# Fitting a minibinder to a bacterial alpha/beta fold hydrolase

This site on a bacterial alpha/beta fold hydrolase poses a mixed chemical problem: a strand offers backbone hydrogen bonds, while the surrounding helices and loops present hydrophobic side chains among charged ones. A 67-residue minibinder has to accommodate them together. No experiment stands behind the structures or outcomes here; both are computed predictions.

Target sequence: MGIVTPQKIHFDTPLTLECNRTLPFFDLMVETYGELNADKSNAILICHALSGSHHAAGYHSSDDKKAGWWDTFIGPGKAIDTTRFFVVCLNNIGSCYGSTGPTSTNPETGKPYGPDFPLVTIKDWVKTQVMLSDYLGIDIWHAIVGGSMGGMQA

Starting binder: MTAIEQEIEEFREIARLLSRRKKNGETSLVVLIIPDEDDDDPDKATVIVFDGYGNYVYSRRGLKDIL

A model of the two together, with the target as the first chain:
Amino acid sequence: MGIVTPQKIHFDTPLTLECNRTLPFFDLMVETYGELNADKSNAILICHALSGSHHAAGYHSSDDKKAGWWDTFIGPGKAIDTTRFFVVCLNNIGSCYGSTGPTSTNPETGKPYGPDFPLVTIKDWVKTQVMLSDYLGIDIWHAIVGGSMGGMQA
Amino acid sequence: MTAIEQEIEEFREIARLLSRRKKNGETSLVVLIIPDEDDDDPDKATVIVFDGYGNYVYSRRGLKDIL
Repeated sequence: MGIVTPQKIHFDTPLTLECNRTLPFFDLMVETYGELNADKSNAILICHALSGSHHAAGYHSSDDKKAGWWDTFIGPGKAIDTTRFFVVCLNNIGSCYGSTGPTSTNPETGKPYGPDFPLVTIKDWVKTQVMLSDYLGIDIWHAIVGGSMGGMQA
Repeated sequence: MTAIEQEIEEFREIARLLSRRKKNGETSLVVLIIPDEDDDDPDKATVIVFDGYGNYVYSRRGLKDIL
């Protein structure tokens, strides 16, 4: 996949979580591979495992010795072919890879949330994934793809 | 229940919730890829296809021609 640059996308819309607490705003770390076609019909969403991140393919810089966790699957002419598809991988809220989570500043206190970070659920993740699809202008994903990292989780 | 089994169930639920947003008969492909334990060759991966309700449809070896 070559060199890729993550995006940090800010959402100013309050997010009410299943636990009834609210994030007044949040960020999502996102990597994209390939290009969205004119009718926005070629998008694939990669759902990472809890231990994964938004960095699914390529390198962040020429000095980086490790490619993304699914680099063998994602790339030009690979099984998830970035010459045909626009591939999107986001880091879910509550993680530690740049999306809003326990290390983020709590705007009510000015300090990291830490153990006070609200409980987030799969439904909460889906809400943010819908907000991302709206941000990107994607009405329908061509595919929703999940995967294990080849035995790293066993 | 293993960690892998738990991840599969989480993925099924995410896909079910995302796919249930769709209307007018359009659906996403819903695909789970499990690489071979010893070899990350995509042709050796187990590929599992689900419908928009999270139900198993079929499985096969390799991702070719699914996407």

Each mutant is compared with the parent sequence, the best design so far. Mutations are always in the binder, and the residues they touch are the target's.

## R21E, S28R, L29K, I33V

R21 touches target V130, S28 W141 and I144, L29 H142 and A143, and I33 W70, F73 and V145. Does this mutant raise, lower or preserve binding?

Prediction: It lowers it. E21 shifts to target V126, R28 loses the hydrogen bond to W141, and V33 no longer reaches V145. Thinner packing may contribute.

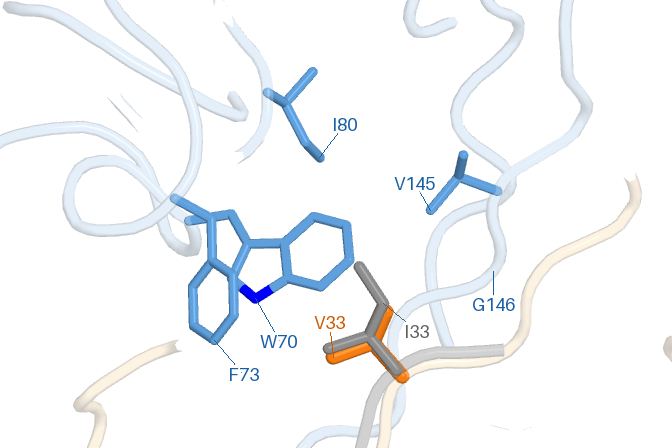
Binder I33V among target W70, F73 and V145, with the old side chain gray, the new one orange and target residues blue. Dashes in these pictures mark polar contacts in a single prediction; a bond that most other predictions lack is treated as absent in the text.

## L17K, E26Q, L29A, L67Q

L17 rests on target K123 and V126, E26 grazes I140, L29 lies against H142 and A143, and L67 meets I44, I80 and F85. Do these mutations cost any binding?

Prediction: Yes, binding weakens. K17 keeps its partners and A29 its backbone bonds, but Q67 leaves the target's hydrophobic patch, which probably suits a polar amide poorly.

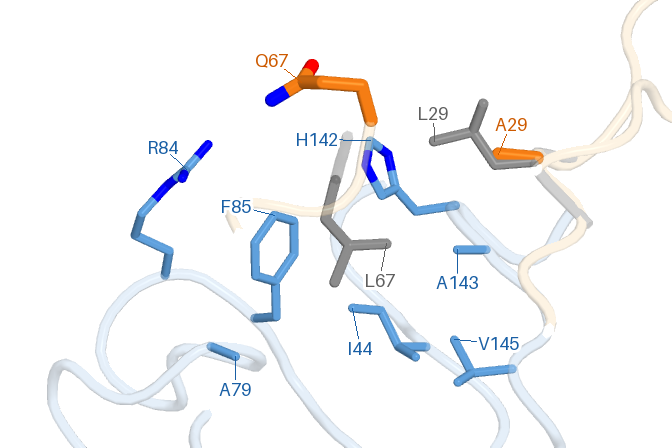
L67Q and L29A with target I44, F85, H142 and A143.

## F11L, L32E, P35F, L67T

F11 covers target C47 and I144 through G146, L32 touches G146, P35 F73 and G150, and L67 the I80 patch. Does this mutant gain affinity?

Prediction: No, affinity falls. F35 finds target W69 and M149, but E32 and T67 make little contact. Polar replacements for these leucines plausibly outweigh the gain.

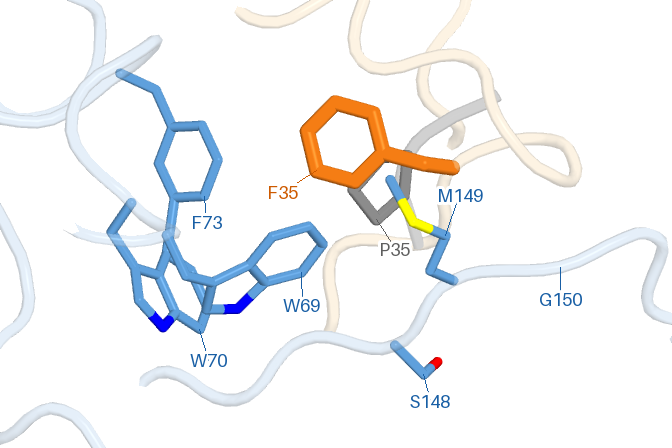
P35F with target W69, F73 and M149.

## K22Y, V30Y, V31D, P35I

K22 touches target I140, V30 grazes I144, V31 pairs with the I144 and G146 backbone, and P35 meets F73 and G150. Is this mutant a downgrade?

Prediction: Yes, a downgrade. Y22 reaches target W141, but D31 and I35 lose their grip. Binder residues 30 and 32 take over the strand pairing, a slip that may reflect aspartate's poor fit in a strand.

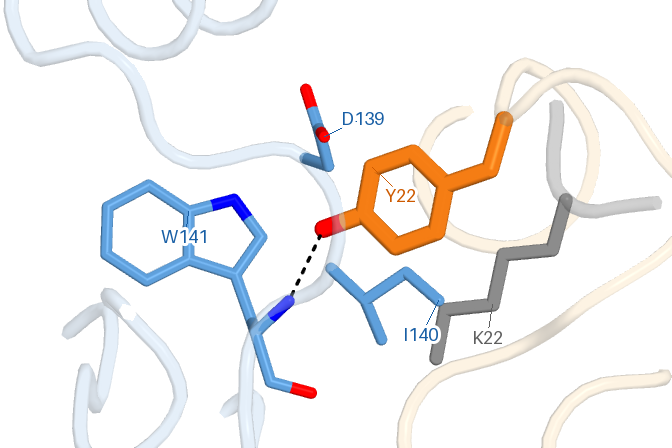
K22Y with target D139, I140 and W141.

## I4V, L29K, D40P, L63F

I4 has no steady partner, L29 pairs with the target strand, D40 hydrogen-bonds to T72, and L63 touches A79. Does binding rise, fall or hold?

Prediction: It holds, and the parent sequence stays. P40 bonds to target T72 through its backbone, and F63 adds I80. K29 keeps the strand pairing, suggesting that its backbone matters more than its side chain.

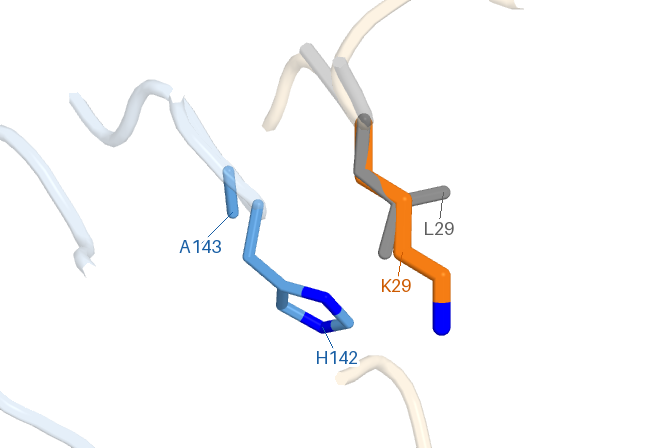
L29K with target H142 and A143.

## E7W, A15L, T27I, I33V

E7, A15 and T27 only brush target A49, I144 and I140, respectively, while I33 sits against W70, F73 and V145. Is there a cost in binding?

Prediction: Yes, binding drops. W7 and L15 add packing, but V33 loses target V145 and its backbone bond to S148. Extra contacts along the binder helix apparently do not compensate.

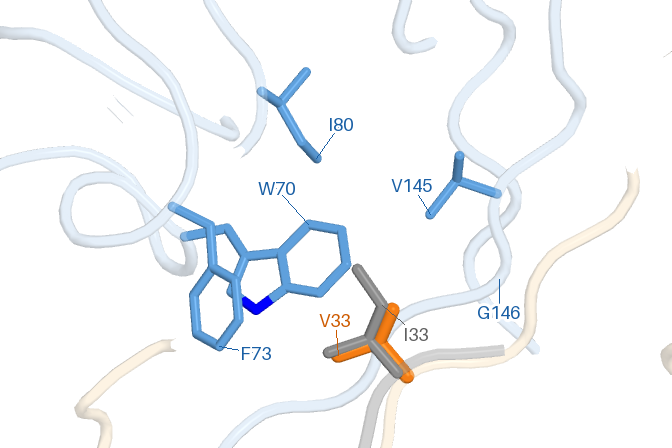
I33V with target W70, F73 and V145.

## F11H, T27A, I33Y, D40Y

F11 touches target C47 and the strand, T27 skims I140, I33 meets W70, F73 and V145, and D40 bonds to T72. Does affinity improve?

Prediction: No, it declines. H11 bonds to the target C47 backbone and Y40 reaches M152, but Y33 has no steady contact. Tyrosine may be too bulky for isoleucine's place.

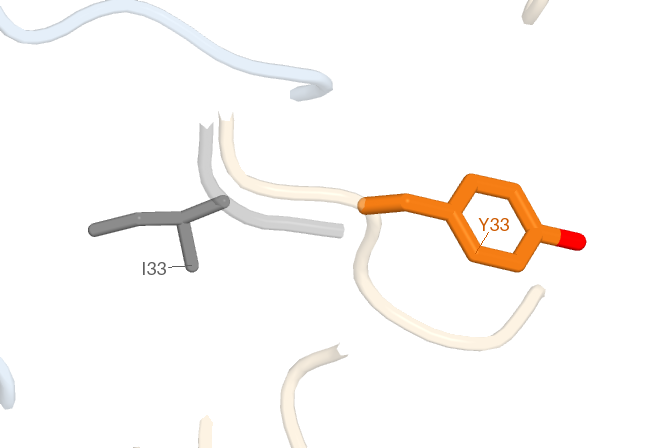
I33Y, with the old binder laid onto the new pose and no target residue close enough to draw.

## S28R, I33V, D40P, L63F

S28 bonds to target W141, I33 packs against W70, F73 and V145, D40 touches T72, and L63 A79. Should this count as a downgrade?

Prediction: Yes, it is a step down. F63 spreads onto target F73 and I80, but R28 loses W141 and V33 loses V145. D40P and L63F were tolerated earlier, so suspicion falls on the other pair.

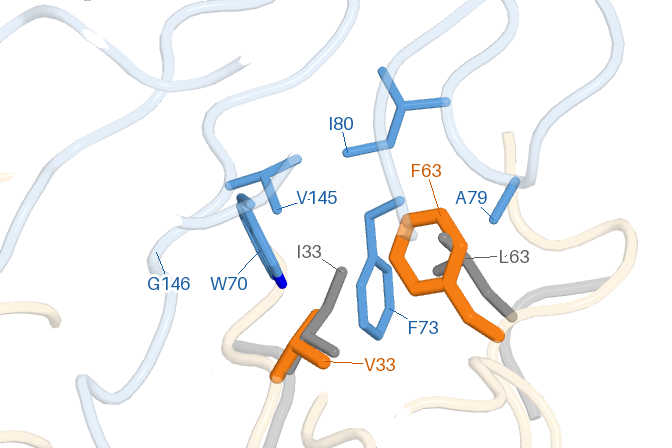
I33V and L63F with target F73, A79, I80 and V145.

## F11Y, E26A, S28F, L29F

F11 lies across target C47 and the strand, E26 grazes I140, S28 bonds to W141, and L29 to H142 and I144. Is binding raised, lowered or preserved?

Prediction: It is lowered. Y11 gains hydrogen bonds but gives up target I144 and V145. F28 takes over the bond to I144 and F29 stops pairing, so the adjacent rings may displace the binder strand.

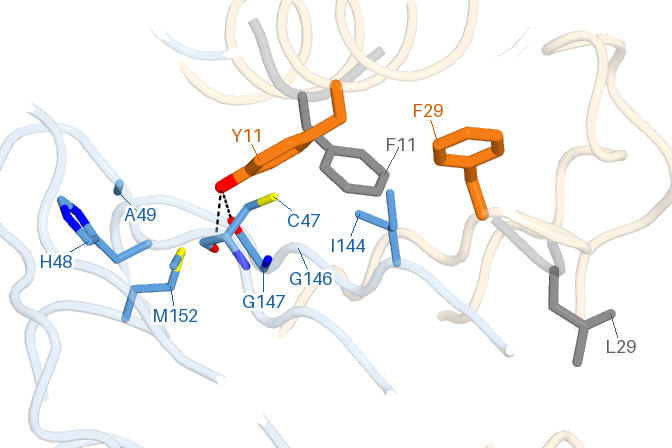
F11Y and L29F with target C47, I144 and G147.

## S28R, L29K, V31L, I33V

S28, L29 and V31 bond along the target backbone from W141 to G146, and I33 packs against W70, F73 and V145. Is any binding lost?

Prediction: No, binding holds, and the parent sequence stays. L31 picks up target V145 as V33 releases it. This mutant differs from the first only in keeping R21 and adding V31L, so either may explain its better showing.

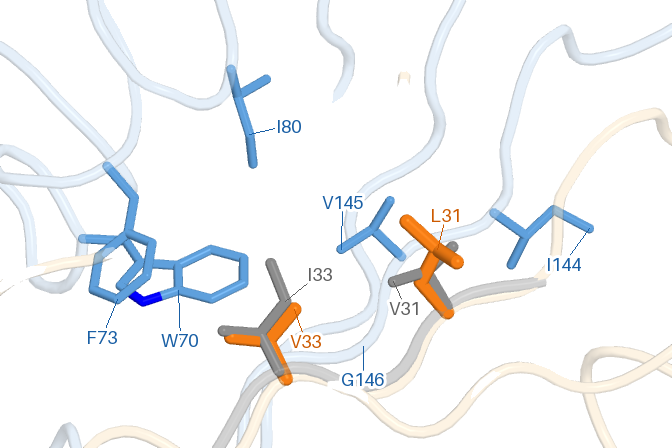
I33V and V31L with target W70, F73 and V145.

## F11L, L18Y, L29M, L32S

F11 covers target C47 and the strand, L18 touches V126, Q129 and I144, L29 H142 and A143, and L32 G146. Is this a gain in affinity?

Prediction: Yes, affinity improves, and this mutant becomes the parent sequence. L11, M29 and S32 pack less, but Y18 adds target V130 and W141 and hydrogen-bonds to Q129 and W141. A ring with a hydroxyl seems suited to this partly polar pocket, though it is not tested alone.

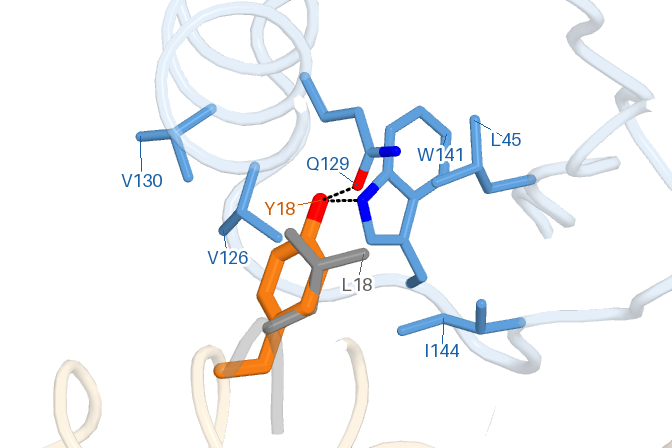
L18Y with target V126, Q129, V130 and W141.

## E10Q, L17A, T27P, I33P

E10 touches target I122, L17 I122, K123 and V126, and T27 barely I140; I33 bonds to the G146 and S148 backbone. Is this a downgrade?

Prediction: Yes, a large one. A17 scarcely reaches the target helix, and P33 loses F73 and its backbone bonds. Proline has no amide hydrogen to donate, which probably breaks the pairing.

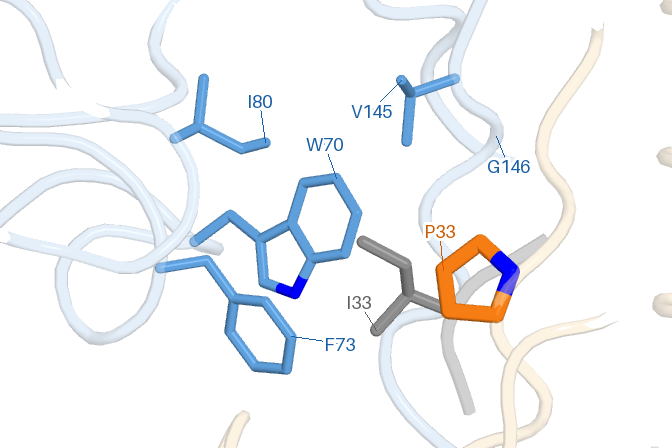
I33P with target W70, F73, V145 and G146.

## E26K, S28R, V31L, D40P

E26 sits near the like charge of target D139, S28 bonds to W141, V31 pairs with I144 and G146, and D40 touches T72. Does binding go up, go down or stay level?

Prediction: It stays level, so the parent sequence remains. K26 removes the repulsion and L31 adds target V145, but P40 slips from T72 and binder R21 nears target K127. Gains and losses may cancel.

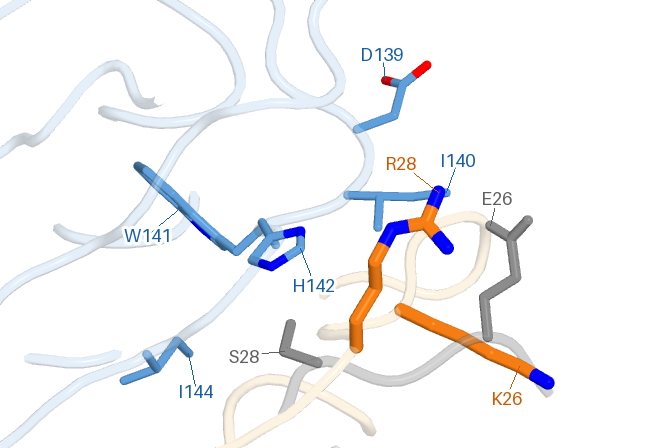
S28R and E26K with target D139, W141 and H142.

## Y18K, T27I, I33Y, D40L

Y18 fills the pocket by target W141, T27 brushes I140, I33 meets W70, F73 and V145, and D40 touches T72. Do these mutations cost binding?

Prediction: Yes, heavily. No reliable bound arrangement emerges, so contacts cannot explain the result. Replacing the well-packed Y18 and I33 together is a plausible cause.

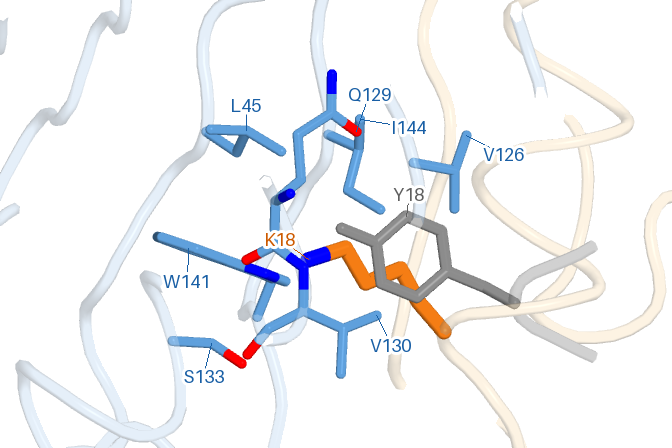
Y18K with target V126, Q129 and W141.

## L11F, Y18L, E26D, P42N

L11 touches target G146, Y18 bonds to Q129 and W141, E26 lies near D139, and P42 rests on F73 and A79. Does this mutant gain affinity?

Prediction: No, affinity falls sharply. F11 regains its broad packing, but L18 loses target V130 and the tyrosine's hydrogen bonds, and N42 leaves A79. This supports a role for Y18 without isolating it.

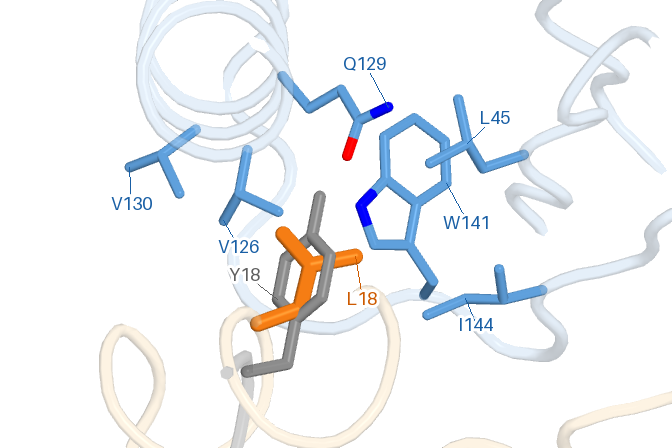
Y18L with target Q129, V130 and W141.

## E13V, E26F, A45W, L67F

E13 touches target I122, E26 neighbours D139, A45 meets F73, and L67 I44, I80 and F85. Should this be considered a downgrade?

Prediction: Yes, a steep one. F67 extends to target A143 and V145, and W45 keeps F73. F26 settles on target W141 while binder Y18 loses it, so the rings may compete.

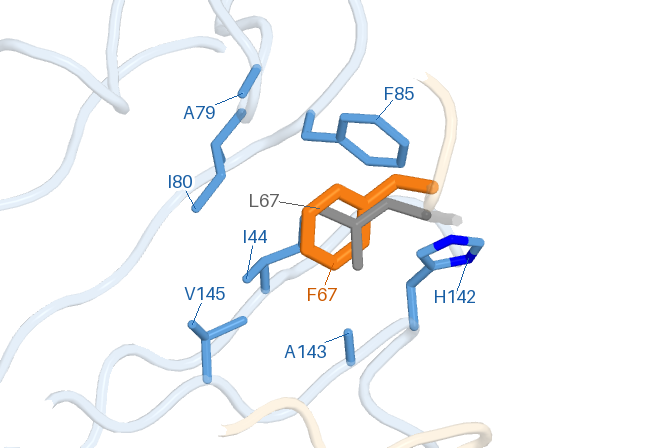
L67F with target I44, I80, F85 and V145.

## E26K, T27I, V31L, S32F

E26 lies near target D139, T27 and S32 skim I140 and G146, and V31 pairs with I144 and G146. Does this mutant raise, lower or preserve binding?

Prediction: It raises it, and these mutations are kept. K26 bonds to the backbone of target D139 and W141, I27 packs against I144, L31 against V145, and F32 over G146 and G147. Longer pairing and fuller hydrophobic cover probably act together, since E26K and V31L brought no net gain in an earlier combination.

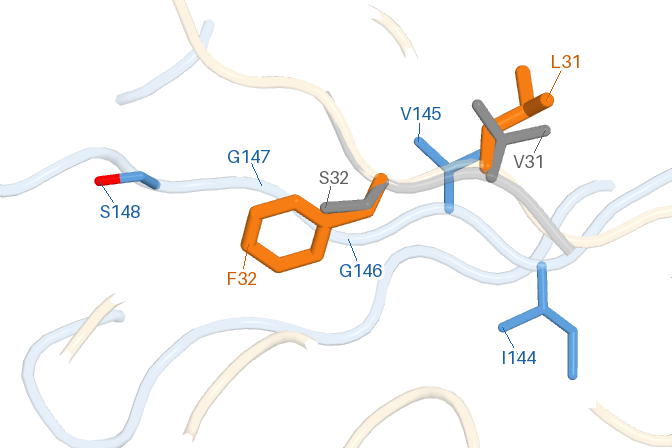
V31L and S32F with target V145, G146 and G147.

## What this target wants from a binder

The best design carries F11L, L18Y, E26K, T27I, L29M, V31L and L32F, and is predicted to bind far better than the start.

Final binder: MTAIEQEIEELREIARLYSRRKKNGKISMVLFIIPDEDDDDPDKATVIVFDGYGNYVYSRRGLKDIL

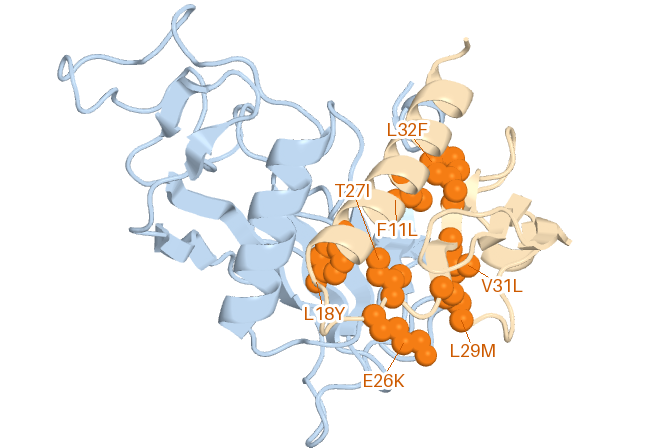
The final complex, with the target pale blue, the binder pale orange and side chains that differ from the start as orange spheres.

The predictions favor a binder that pairs its backbone, from positions 26 to 33, with target D139 through S148. They favor lysine at 26, hydrophobic residues at 27, 31 and 32, and isoleucine at 33 against target W70, F73 and V145. Position 29 is more forgiving, accepting methionine or lysine.

On the binder helix, they favor tyrosine at 18, packed against target V126 and V130 and hydrogen-bonded to S133 and W141, with leucine at 17. Binder P35 and P42 cover target F73, and L67 suits the I44, I80 and F85 patch.

Judging from combined mutations, the things to avoid are proline or tyrosine at 33, aspartate at 31, polar residues at 67, and aromatic rings at 26 or together at 28 and 29.